# Editing an antibody against a Modestobacter dehydratase

The surface covered here joins an N-terminal loop to nearby helices, mixing charged side chains with small nonpolar patches. It belongs to a putative pterin-4-alpha-carbinolamine dehydratase from Modestobacter, and the binder is an antibody Fv. All structures and binding effects below are computed, not measured.

Target: MARRILLNPDELSDALEELPEWAGDVHGIHRRVKGIDFRSAARCVTALADVAEELDHHPDVEISYGNLTVHLITHSVDGVTELDVEFARRADVHLDDAGETA

Starting design: VH: EVQLLESGGGLVQPGGSLRLSCAASGFTFDDSYMTWVRQAPGKGLEWVSSINDKGDLIYYADSVKGRFTISRDNSKNTLYLQMNSLRAEDTAVYYCAKDNIDDDDDDALDLWGRGTLVTVSS VL: DIQMTQSPSSLSASVGDRVTITCRASQSSSRYFNWYQQKPGKAPKLLIYAASSLQSGVPSRFSGSGSGTDFTLTISSLQPEDFATYYCQQILYQQYTFGQGTKLEIK

Modelled complex:
């Protein structure tokens, strides 16, 4: 069970070593899938909705010009937490699949 | 019966290595964060390291980072601490403790083992 | 970095006394503040979590209060079994920090 406790920069850096497609800092992390058509991006966002419901934690999502971008921050504590890292791990399954079809 | 039991302590020379184990019983180990806390003789408590339920989020005190490695084997209900490059300052009783992370996201060490003594001396 | 300072470092008191131990954190934590009791030769025992919540099985004479950087453990009527060392503890940025301890001795 992931905690809503802030990560400091070193803790986040360690976590991101296992999330090579994610970038950012303690104020937010993101992953961008390039070259994805709109329908594939929409399906991916639908799959991410299941993750969001399981974790009771919701990303900010952008679909624009053949790109899908997922942004993560825990707004209640104004920073990146374990919960954001857990979301990213689960999201990678779906984001990897979407990238393959693009 | 809910308990934690540390083992693997002993006498070791500076620069040496030692591996501590903590056997858990009576609770669902793979739902719990686990923590090592140490106490030098006659001194206070010092946090050493914590590991989440899956073993994929790991945190260390600055004093041990790069020398100690926390790990867990959920199939054996066992927590580990691999201690390398030991120093005299590492001499302490090492306690295994369970984090209680329930519905309210409480982070407190609600179950402790009886500890295992590590002595680093030439 | 994160530091916890307890006051007093030691205290002599009599059975029946009201005892107050304070802890000051160098940085604020609103909910991850705990108190532990440790008797000689024994492992610590959780008393108070989330600054003011009483752990199951802990007598109601123990109470915790405080927020921000200043926290207090109170024993309303000291009993013989309460002579021990008490530690405060904070969690901030996944770091656990203990105070240096307060030794409570019989007068």
């Amino acid at each position: 069970m992931a905690r809503r406790i802030l990560l400091n920069p070193d803790e986040l850096s360690d976590a991101l070593e296992e999330l090579p497609e994610w970038a950012g800092d303690v104020h937010g992390i993101h992953r961008r899938v390039k070259g994805i058509d709109f329908r594939s991006a929409a399906r991916c966002v639908t799959a991410l909705a299941d993750v969001a419901e399981e974790l009771d934690h919701h990303p900010d999502v952008e679909i624009s010009y053949g790109n899908l971008t997922v942004h993560l921050i825990t707004h209640s504590v104004d920073g990146v937490t374990e919960l954001d890292v857990e979301f990213a791990r689960r999201a990678d399954v779906h984001l990897d699949d979407a990238g393959e079809t693009a | 019966e809910v308990q934690l039991l540390e083992s693997g302590g002993g006498l070791v020379q500076p620069g040496g290595s030692l591996r501590l184990s903590c056997a858990a019983s009576g609770f669902t180990f793979d739902d719990s964060y686990m923590t090592w806390v140490r106490q030098a003789p006659g001194k206070g408590l010092e946090w050493v390291s914590s590991i989440n339920d899956k073993g994929d989020l790991i945190y260390y005190a600055d004093s041990v980072k790069g020398r100690f490695t926390i790990s867990r084997d959920n199939s054996k209900n066992t927590l580990y601490l691999q201690m390398n490059s030991l120093r005299a300052e590492d001499t302490a009783v090492y306690y295994c403790a369970k984090d209680n992370i329930d519905d309210d996201d409480d982070d407190a060490l609600d179950l402790w083992g009886r500890g295992t003594l590590v002595t680093v001396s030439s | 970095d994160i530091q916890m300072t307890q006051s007093p470092s030691s205290l002599s008191a009599s059975v029946g006394d009201r005892v107050t131990i304070t802890c000051r954190a160098s940085q604020s934590s609103s909910r991850y503040f705990n108190w532990y009791q440790q008797k000689p030769g024994k492992a610590p025992k959780l008393l108070i979590y989330a600054a003011s919540s009483l752990q199951s099985g802990v007598p109601s004479r123990f109470s915790g209060s405080g927020s921000g950087t200043d926290f207090t453990l109170t024993i309303s009527s000291l009993q013989p079994e309460d002579f021990a060392t008490y530690y405060c503890q904070q969690i901030l940025y996944q770091q656990y920090t203990f105070g240096q301890g307060t030794k409570l001795e019989i007068k």

Numbering runs sequentially along each chain. Antibody residues are marked VH or VL, and unmarked residues belong to the target. Each mutant is built on and compared with the best design so far, the current lead, and its edits carry forward only if it takes that place.

## VH aspartate 56 to threonine and leucine 57 to phenylalanine

Both edits lie in CDR-H2. The starting design has no reliable pose, so the old residues have no assignable contacts. Predicted binding is far stronger, and this mutant becomes the current lead. The VH Thr56 backbone hydrogen-bonds to Arg89, while VH Phe57 rests against Glu82, Val85 and Arg89. The ring plausibly suits valine and the nonpolar stems of its charged neighbours, though removing a negative charge may also contribute.

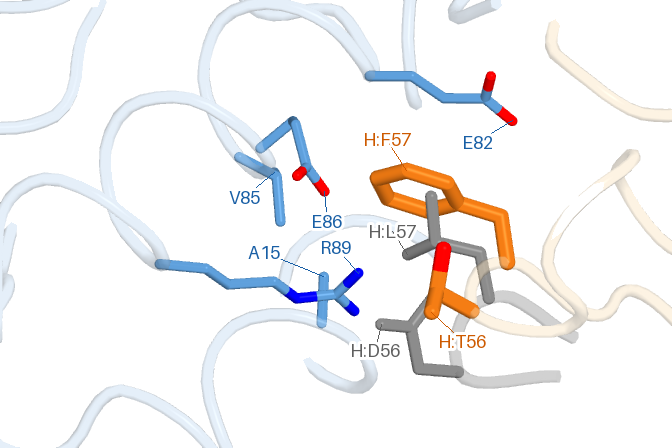
VH leucine 57 to phenylalanine and aspartate 56 to threonine, with old side chains gray, new ones orange, and target residues including Glu82, Val85 and Arg89 blue. The close-ups each come from a single predicted structure, whose polar contacts are dashed; the description keeps to bonds found in a majority of the models.

## VH phenylalanine 57 to histidine

This edit replaces the ring lying on Glu82, Val85 and Arg89. The mutant is predicted to bind far more weakly, and no dependable pose emerges. Histidine is probably too small and polar to cover the patch.

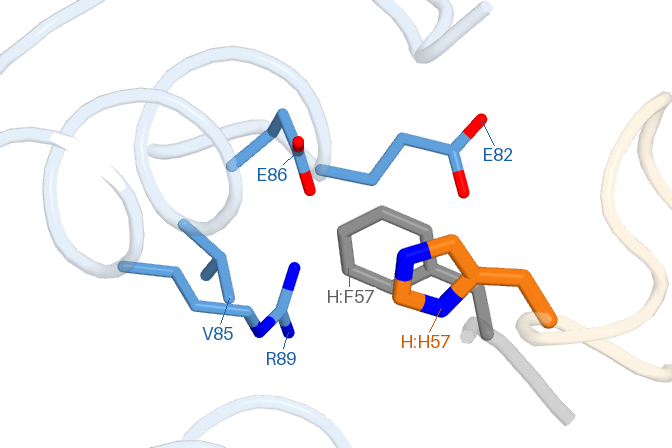
VH phenylalanine 57 to histidine beside Glu82, Val85, Glu86 and Arg89.

## VH tyrosine 59 to tryptophan and aspartate 99 to phenylalanine

VH Tyr59, in CDR-H2, touches Glu11 and hydrogen-bonds to Glu82. VH Asp99, in CDR-H3, forms a salt bridge with Arg3. Together the edits are expected to reduce affinity sharply, and the pose becomes uncertain. Each removes a polar partner and adds bulk, so either could be responsible.

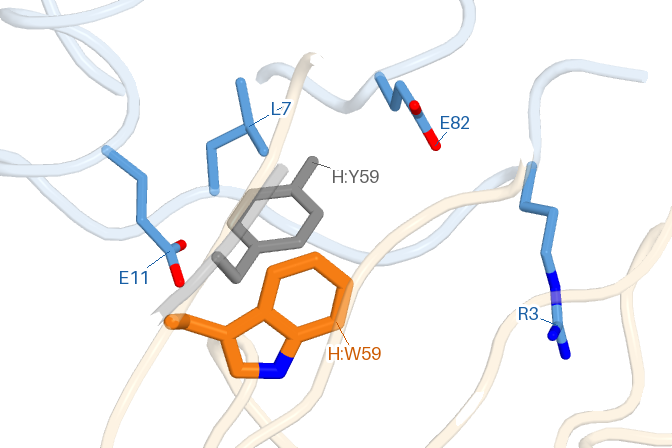
VH tyrosine 59 to tryptophan near Arg3, Leu7, Glu11 and Glu82.

## VH threonine 56 to tyrosine

VH Thr56 holds Arg89 through its backbone. With tyrosine here, predicted binding is essentially unchanged. The new ring leans on Arg89 and VL Gln94 reaches Glu82, but VH Phe57 loses Arg89 and the VH Asp99 salt bridge disappears. Gains and losses seem to cancel.

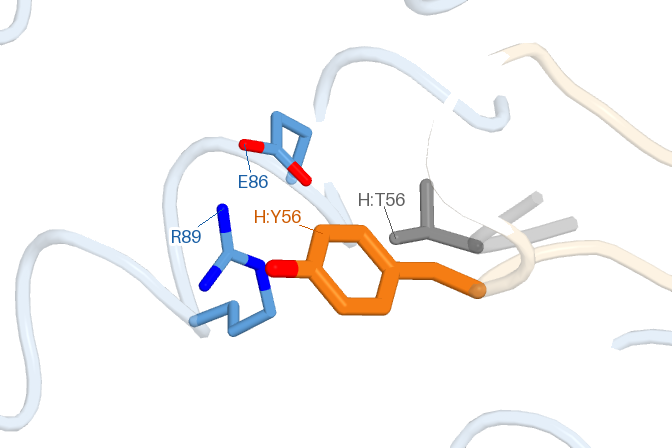
VH threonine 56 to tyrosine beside Glu86 and Arg89.

## VH aspartate 99 to tyrosine

This edit alone removes the carboxylate of VH Asp99, which pairs with Arg3. It is expected to hurt binding. Tyrosine only grazes Arg3, and VH Ile101 also loses touch with it. A bulky neutral ring appears to be a poor substitute for a small acid here.

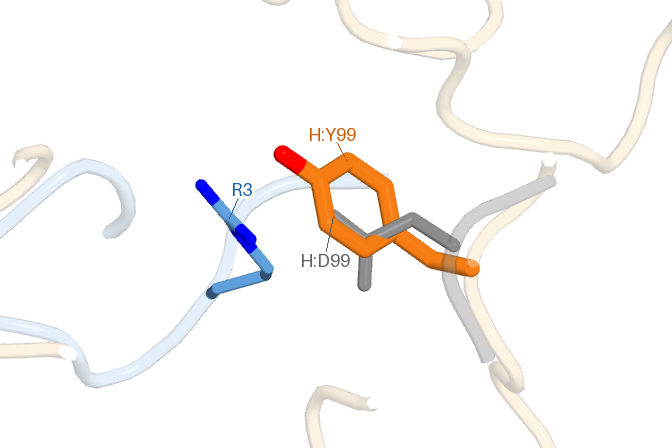
VH aspartate 99 to tyrosine beside Arg3.

## VH phenylalanine 57 to isoleucine and aspartate 99 to glutamate

The old residues cover the Val85 patch and pair with Arg3, respectively. Predicted binding is much weaker, with no trustworthy pose. Isoleucine lacks a flat face, and glutamate holds its charge farther out, but their effects cannot be separated.

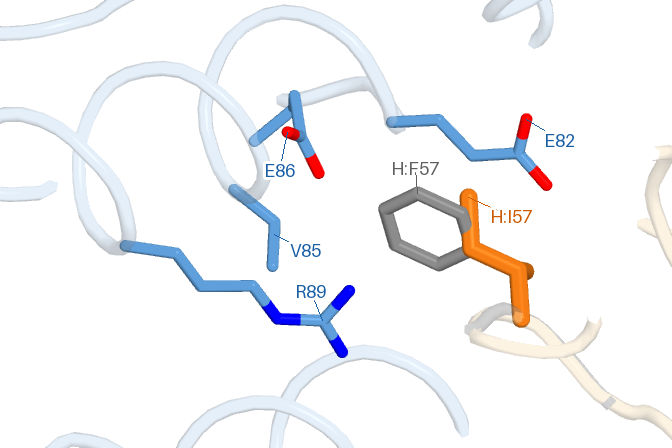
VH phenylalanine 57 to isoleucine, overlaid on the earlier pose near Glu82, Val85, Glu86 and Arg89.

## VH isoleucine 101 to phenylalanine

VH Ile101, in CDR-H3, lies against Arg3. The edit is expected to leave affinity about where it was. Phenylalanine spreads over Met1, Ala2 and Arg3, and VH Asp107 meets Arg3, but VH Asp53 loses its hydrogen bond to the Met1 backbone. That loss may offset the broader packing.

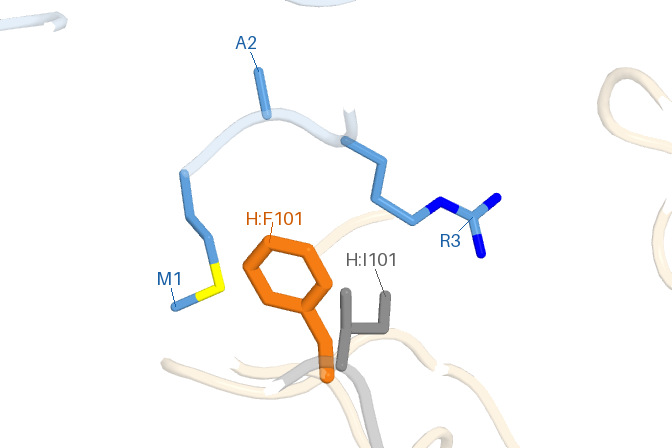
VH isoleucine 101 to phenylalanine beside Met1, Ala2 and Arg3.

## VH tyrosine 59 to tryptophan and aspartate 105 to threonine

VH Tyr59 spans Glu11 and Glu82, while VH Asp105, in CDR-H3, makes a salt bridge with Arg4. The mutant is predicted to bind much more weakly and has no settled pose. Tryptophan has now appeared in both pairings with this result, casting suspicion on it, although the lost acid could also matter.

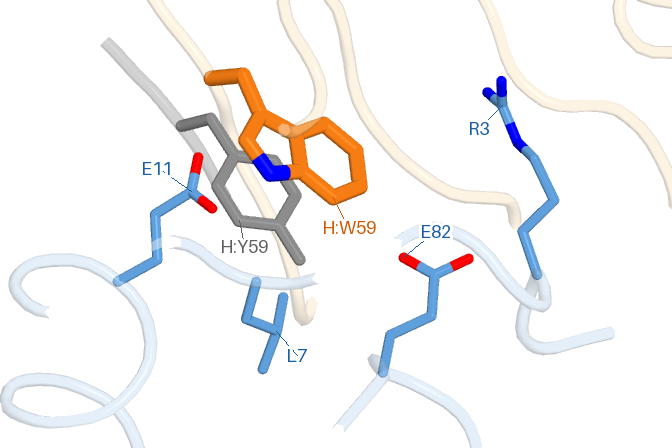
VH tyrosine 59 to tryptophan amid Arg3, Leu7, Glu11 and Glu82.

## VH tyrosine 59 to glutamate

Here the tyrosine contacting Glu11 and Glu82 is changed alone. The edit is expected to reduce affinity greatly, and no reliable pose remains. Glutamate gives up both the ring and the hydroxyl, and its charge probably repels the target's acids.

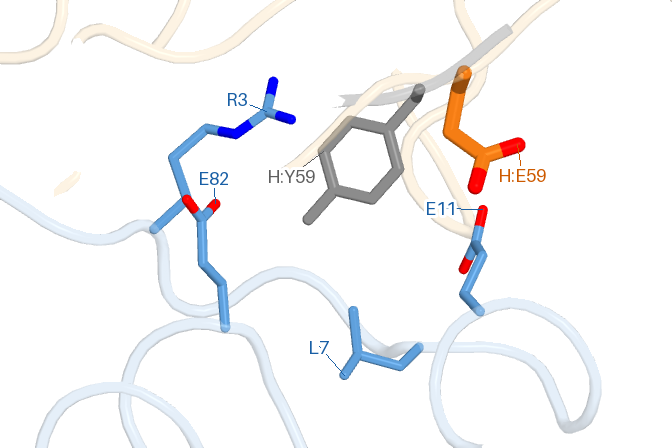
VH tyrosine 59 to glutamate near Arg3, Leu7, Glu11 and Glu82.

## VH phenylalanine 57 to leucine and asparagine 100 to tyrosine

VH Phe57 covers the Val85 patch, whereas VH Asn100, in CDR-H3, has no lasting target contact. Predicted binding is far weaker, and the pose is unresolved. The result fits a need for a large ring at VH 57, though the added tyrosine may interfere too.

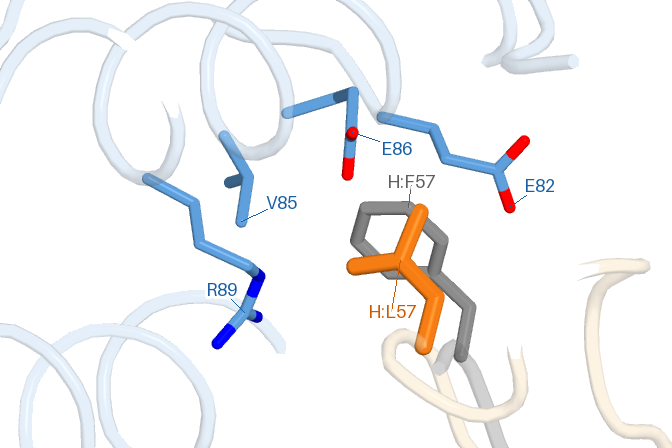
VH phenylalanine 57 to leucine beside Glu82, Val85, Glu86 and Arg89.

## VH lysine 54 to valine and phenylalanine 57 to tyrosine

VH Lys54, in CDR-H2, makes no steady contact, while VH Phe57 touches Glu82, Val85 and Arg89. Predicted binding holds roughly level. The valine stays unengaged, and the tyrosine packs against Glu82, Val85 and Glu86, hydrogen-bonding to the side chain and backbone of Glu86. VH Asn52 and VH Asp53 gain contacts with Met1, but VH Thr56 releases Arg89 and VH Tyr59 leaves Glu11, apparently an even trade.

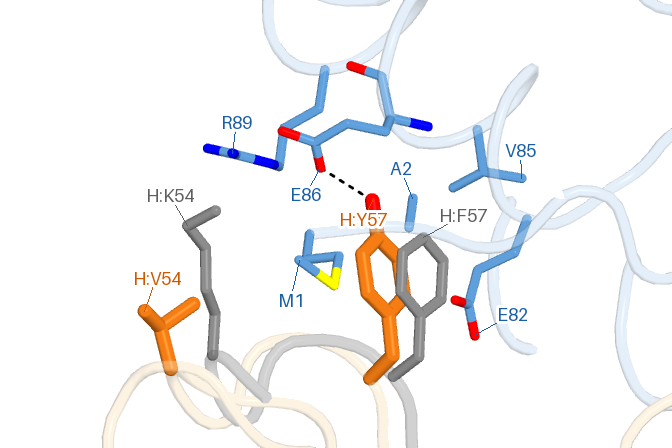
VH phenylalanine 57 to tyrosine and lysine 54 to valine, with Met1, Ala2, Val85, Glu86 and Arg89.

## VH tyrosine 33 to phenylalanine

VH Tyr33, in CDR-H1, packs against Arg3 and Glu82 and hydrogen-bonds to Glu82 and the Met1 backbone. Removing its hydroxyl is expected to enhance affinity, and the mutant becomes the current lead.

The ring now rests on Met1 and Arg3. VH Asn52 bonds to the Met1 backbone, VH Asp53 packs against Met1, and VH Phe57 reaches Ala2. Arg3 loses its salt bridge with VH Asp99 and its hydrogen bond with VL Tyr96. The target's N-terminus may sit more snugly without the hydroxyl, outweighing those losses.

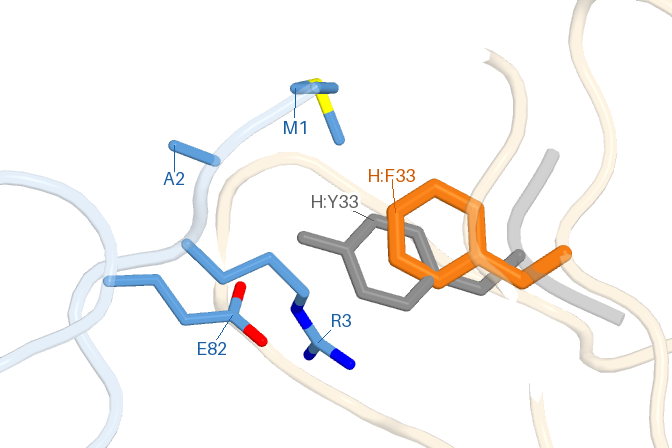
VH tyrosine 33 to phenylalanine beside Met1, Ala2, Arg3 and Glu82.

## VH tyrosine 59 to threonine and aspartate 106 to serine

VH Tyr59 now touches Leu7 as well as Glu11 and bonds to Glu82. VH Asp106, in CDR-H3, merely brushes Arg3. The pair is expected to hurt binding badly.

Neither new residue keeps a steady contact, and the pose shifts. CDR-H3 gains packing on Met1 and Arg4, but CDR-H2 loses contacts with Met1, Ala2 and Arg89, and VH Lys54 approaches the like-charged Arg90. Loss of the tyrosine's reach is the likelier cause, though it is not isolated.

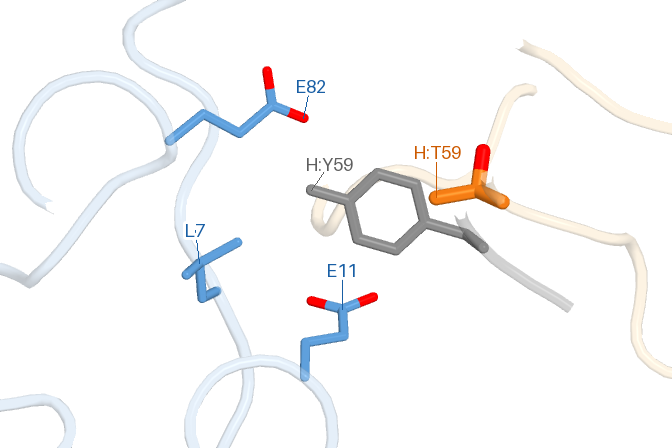
VH tyrosine 59 to threonine near Leu7, Glu11 and Glu82.

## VH asparagine 52 to phenylalanine

VH Asn52, in CDR-H2, hydrogen-bonds to the Met1 backbone. The mutant is predicted to bind far more weakly, without a credible pose. Phenylalanine cannot supply that bond and may crowd the N-terminus.

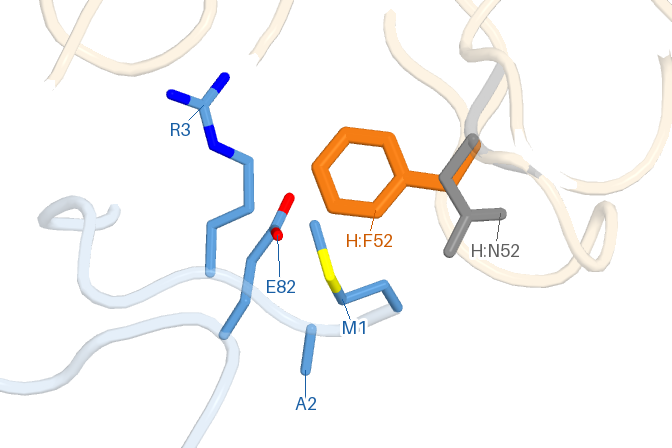
VH asparagine 52 to phenylalanine, overlaid on the earlier pose near Met1, Ala2, Arg3 and Glu82.

## VL glutamine 94 to histidine

VL Gln94, in CDR-L3, packs against Ile5, Leu7 and Glu11. It hydrogen-bonds to the backbones of Ile5 and Leu6, and its own backbone bonds to Glu11. Histidine is predicted to bind more tightly, making this mutant the current lead.

The ring gives up the bonds to Ile5 and Leu6 but keeps the other contacts, adds packing on Glu82, and hydrogen-bonds to both Glu11 and Glu82. It probably helps by linking the two acidic helices while still covering the nonpolar loop residues.

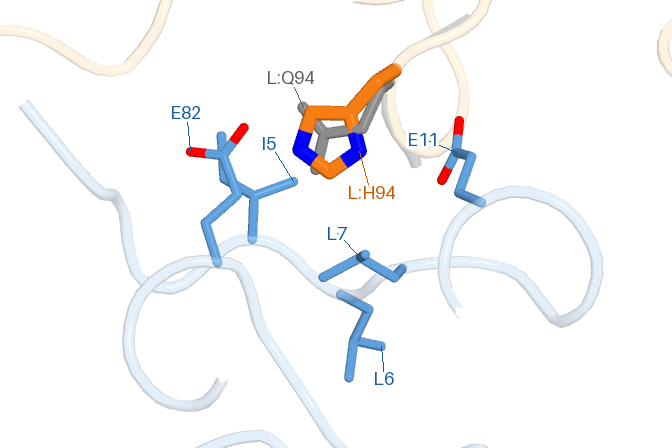
VL glutamine 94 to histidine among Ile5, Leu6, Leu7, Glu11 and Glu82.

## VH asparagine 52 to aspartate and VL histidine 94 to asparagine

VH Asn52 holds the Met1 backbone, and VL His94 links Glu11 with Glu82. Predicted binding is much weaker, and the pose is no longer dependable. Aspartate lacks an amide donor, while asparagine may be too short to span the glutamates. Either could explain the drop.

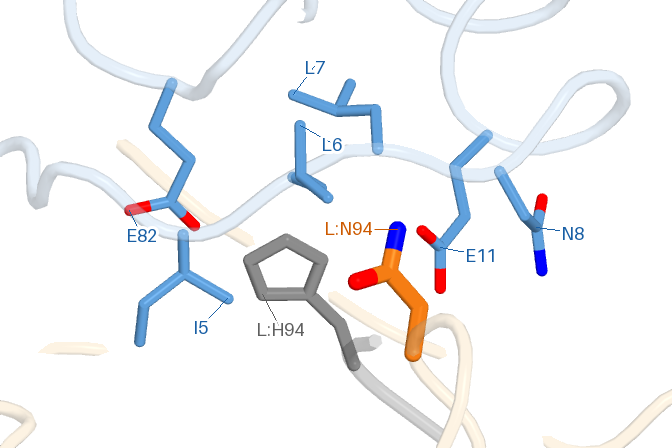
VL histidine 94 to asparagine, overlaid on the earlier pose near Ile5, Leu7, Glu11 and Glu82.

## VH phenylalanine 57 to tyrosine and aspartate 102 to asparagine

VH Phe57 now touches Ala2, Glu82, Val85, Glu86 and Arg89. VH Asp102, in CDR-H3, has no persistent contact. These edits are expected to reduce affinity. Tyrosine again bonds to Glu86, but it and VH Thr56 both lose Arg89, and the asparagine remains unengaged. Since the earlier tyrosine mutant was neutral, the lost charge or the altered lead may contribute.

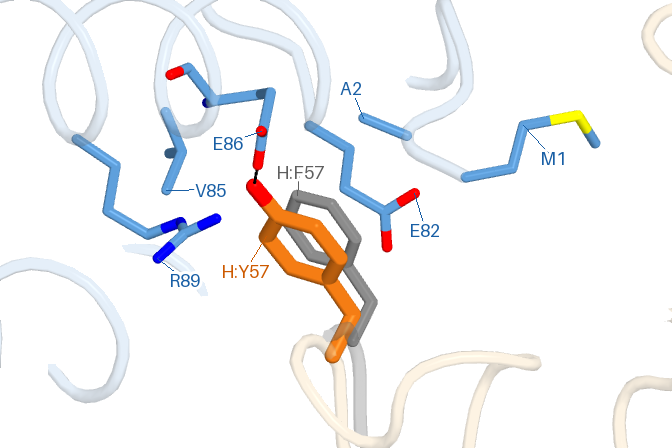
VH phenylalanine 57 to tyrosine near Ala2, Glu82, Val85, Glu86 and Arg89.

## VH aspartate 105 to glutamate

In the current lead, VH Asp105 only skims Arg3. Lengthening it makes no clear difference to predicted binding. Glutamate brushes Arg3 and Ile5, probably too lightly to matter.

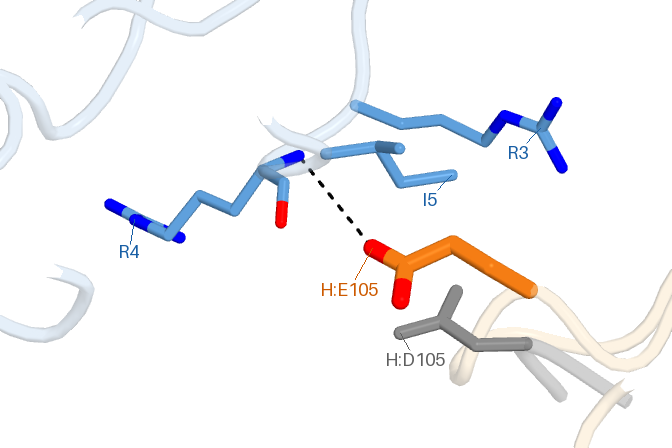
VH aspartate 105 to glutamate near Arg3, Arg4 and Ile5.

## The resulting design

The best design overall carries VH Phe33, VH Thr56, VH Phe57 and VL His94. It has a confidently modelled interface and is predicted to bind far more tightly than the start.

Final design: VH: EVQLLESGGGLVQPGGSLRLSCAASGFTFDDSFMTWVRQAPGKGLEWVSSINDKGTFIYYADSVKGRFTISRDNSKNTLYLQMNSLRAEDTAVYYCAKDNIDDDDDDALDLWGRGTLVTVSS VL: DIQMTQSPSSLSASVGDRVTITCRASQSSSRYFNWYQQKPGKAPKLLIYAASSLQSGVPSRFSGSGSGTDFTLTISSLQPEDFATYYCQQILYHQYTFGQGTKLEIK

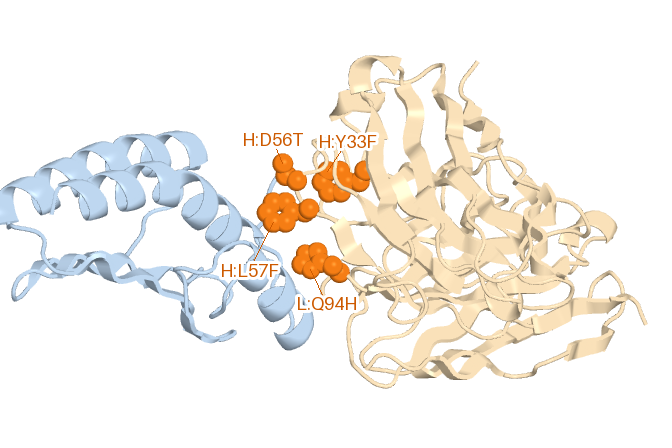
The whole final complex, with the target pale blue, the binder pale orange, and side chains that differ from the start as orange spheres.

## What this target wants from a binder

The predictions favor phenylalanine at VH 57 over the Val85 patch, with the VH Thr56 backbone holding Arg89. Between Glu11 and Glu82, they favor neutral rings that can donate hydrogen bonds, namely VH Tyr59 and VL His94. VL Gln95 also bonds to Glu11, VL Tyr93 covers Leu6, Leu7 and Asn8, and framework VH Lys65 pairs with Asp14.

At the N-terminus, they favor a ring without a hydroxyl at VH 33 and small polar residues, VH Asn52 and VH Asp53, against the Met1 backbone. An acid suits Arg3, whose salt bridge finally comes from VH Asp107.

The modelled results argue against histidine at VH 57, an acid at VH 59, and bulky rings at VH 52 or VH 99. Paired edits also caution against aliphatic residues at VH 57 and tryptophan or threonine at VH 59. Larger side chains at VH 56, VH 101 and VH 105 are tolerated but bring no predicted gain.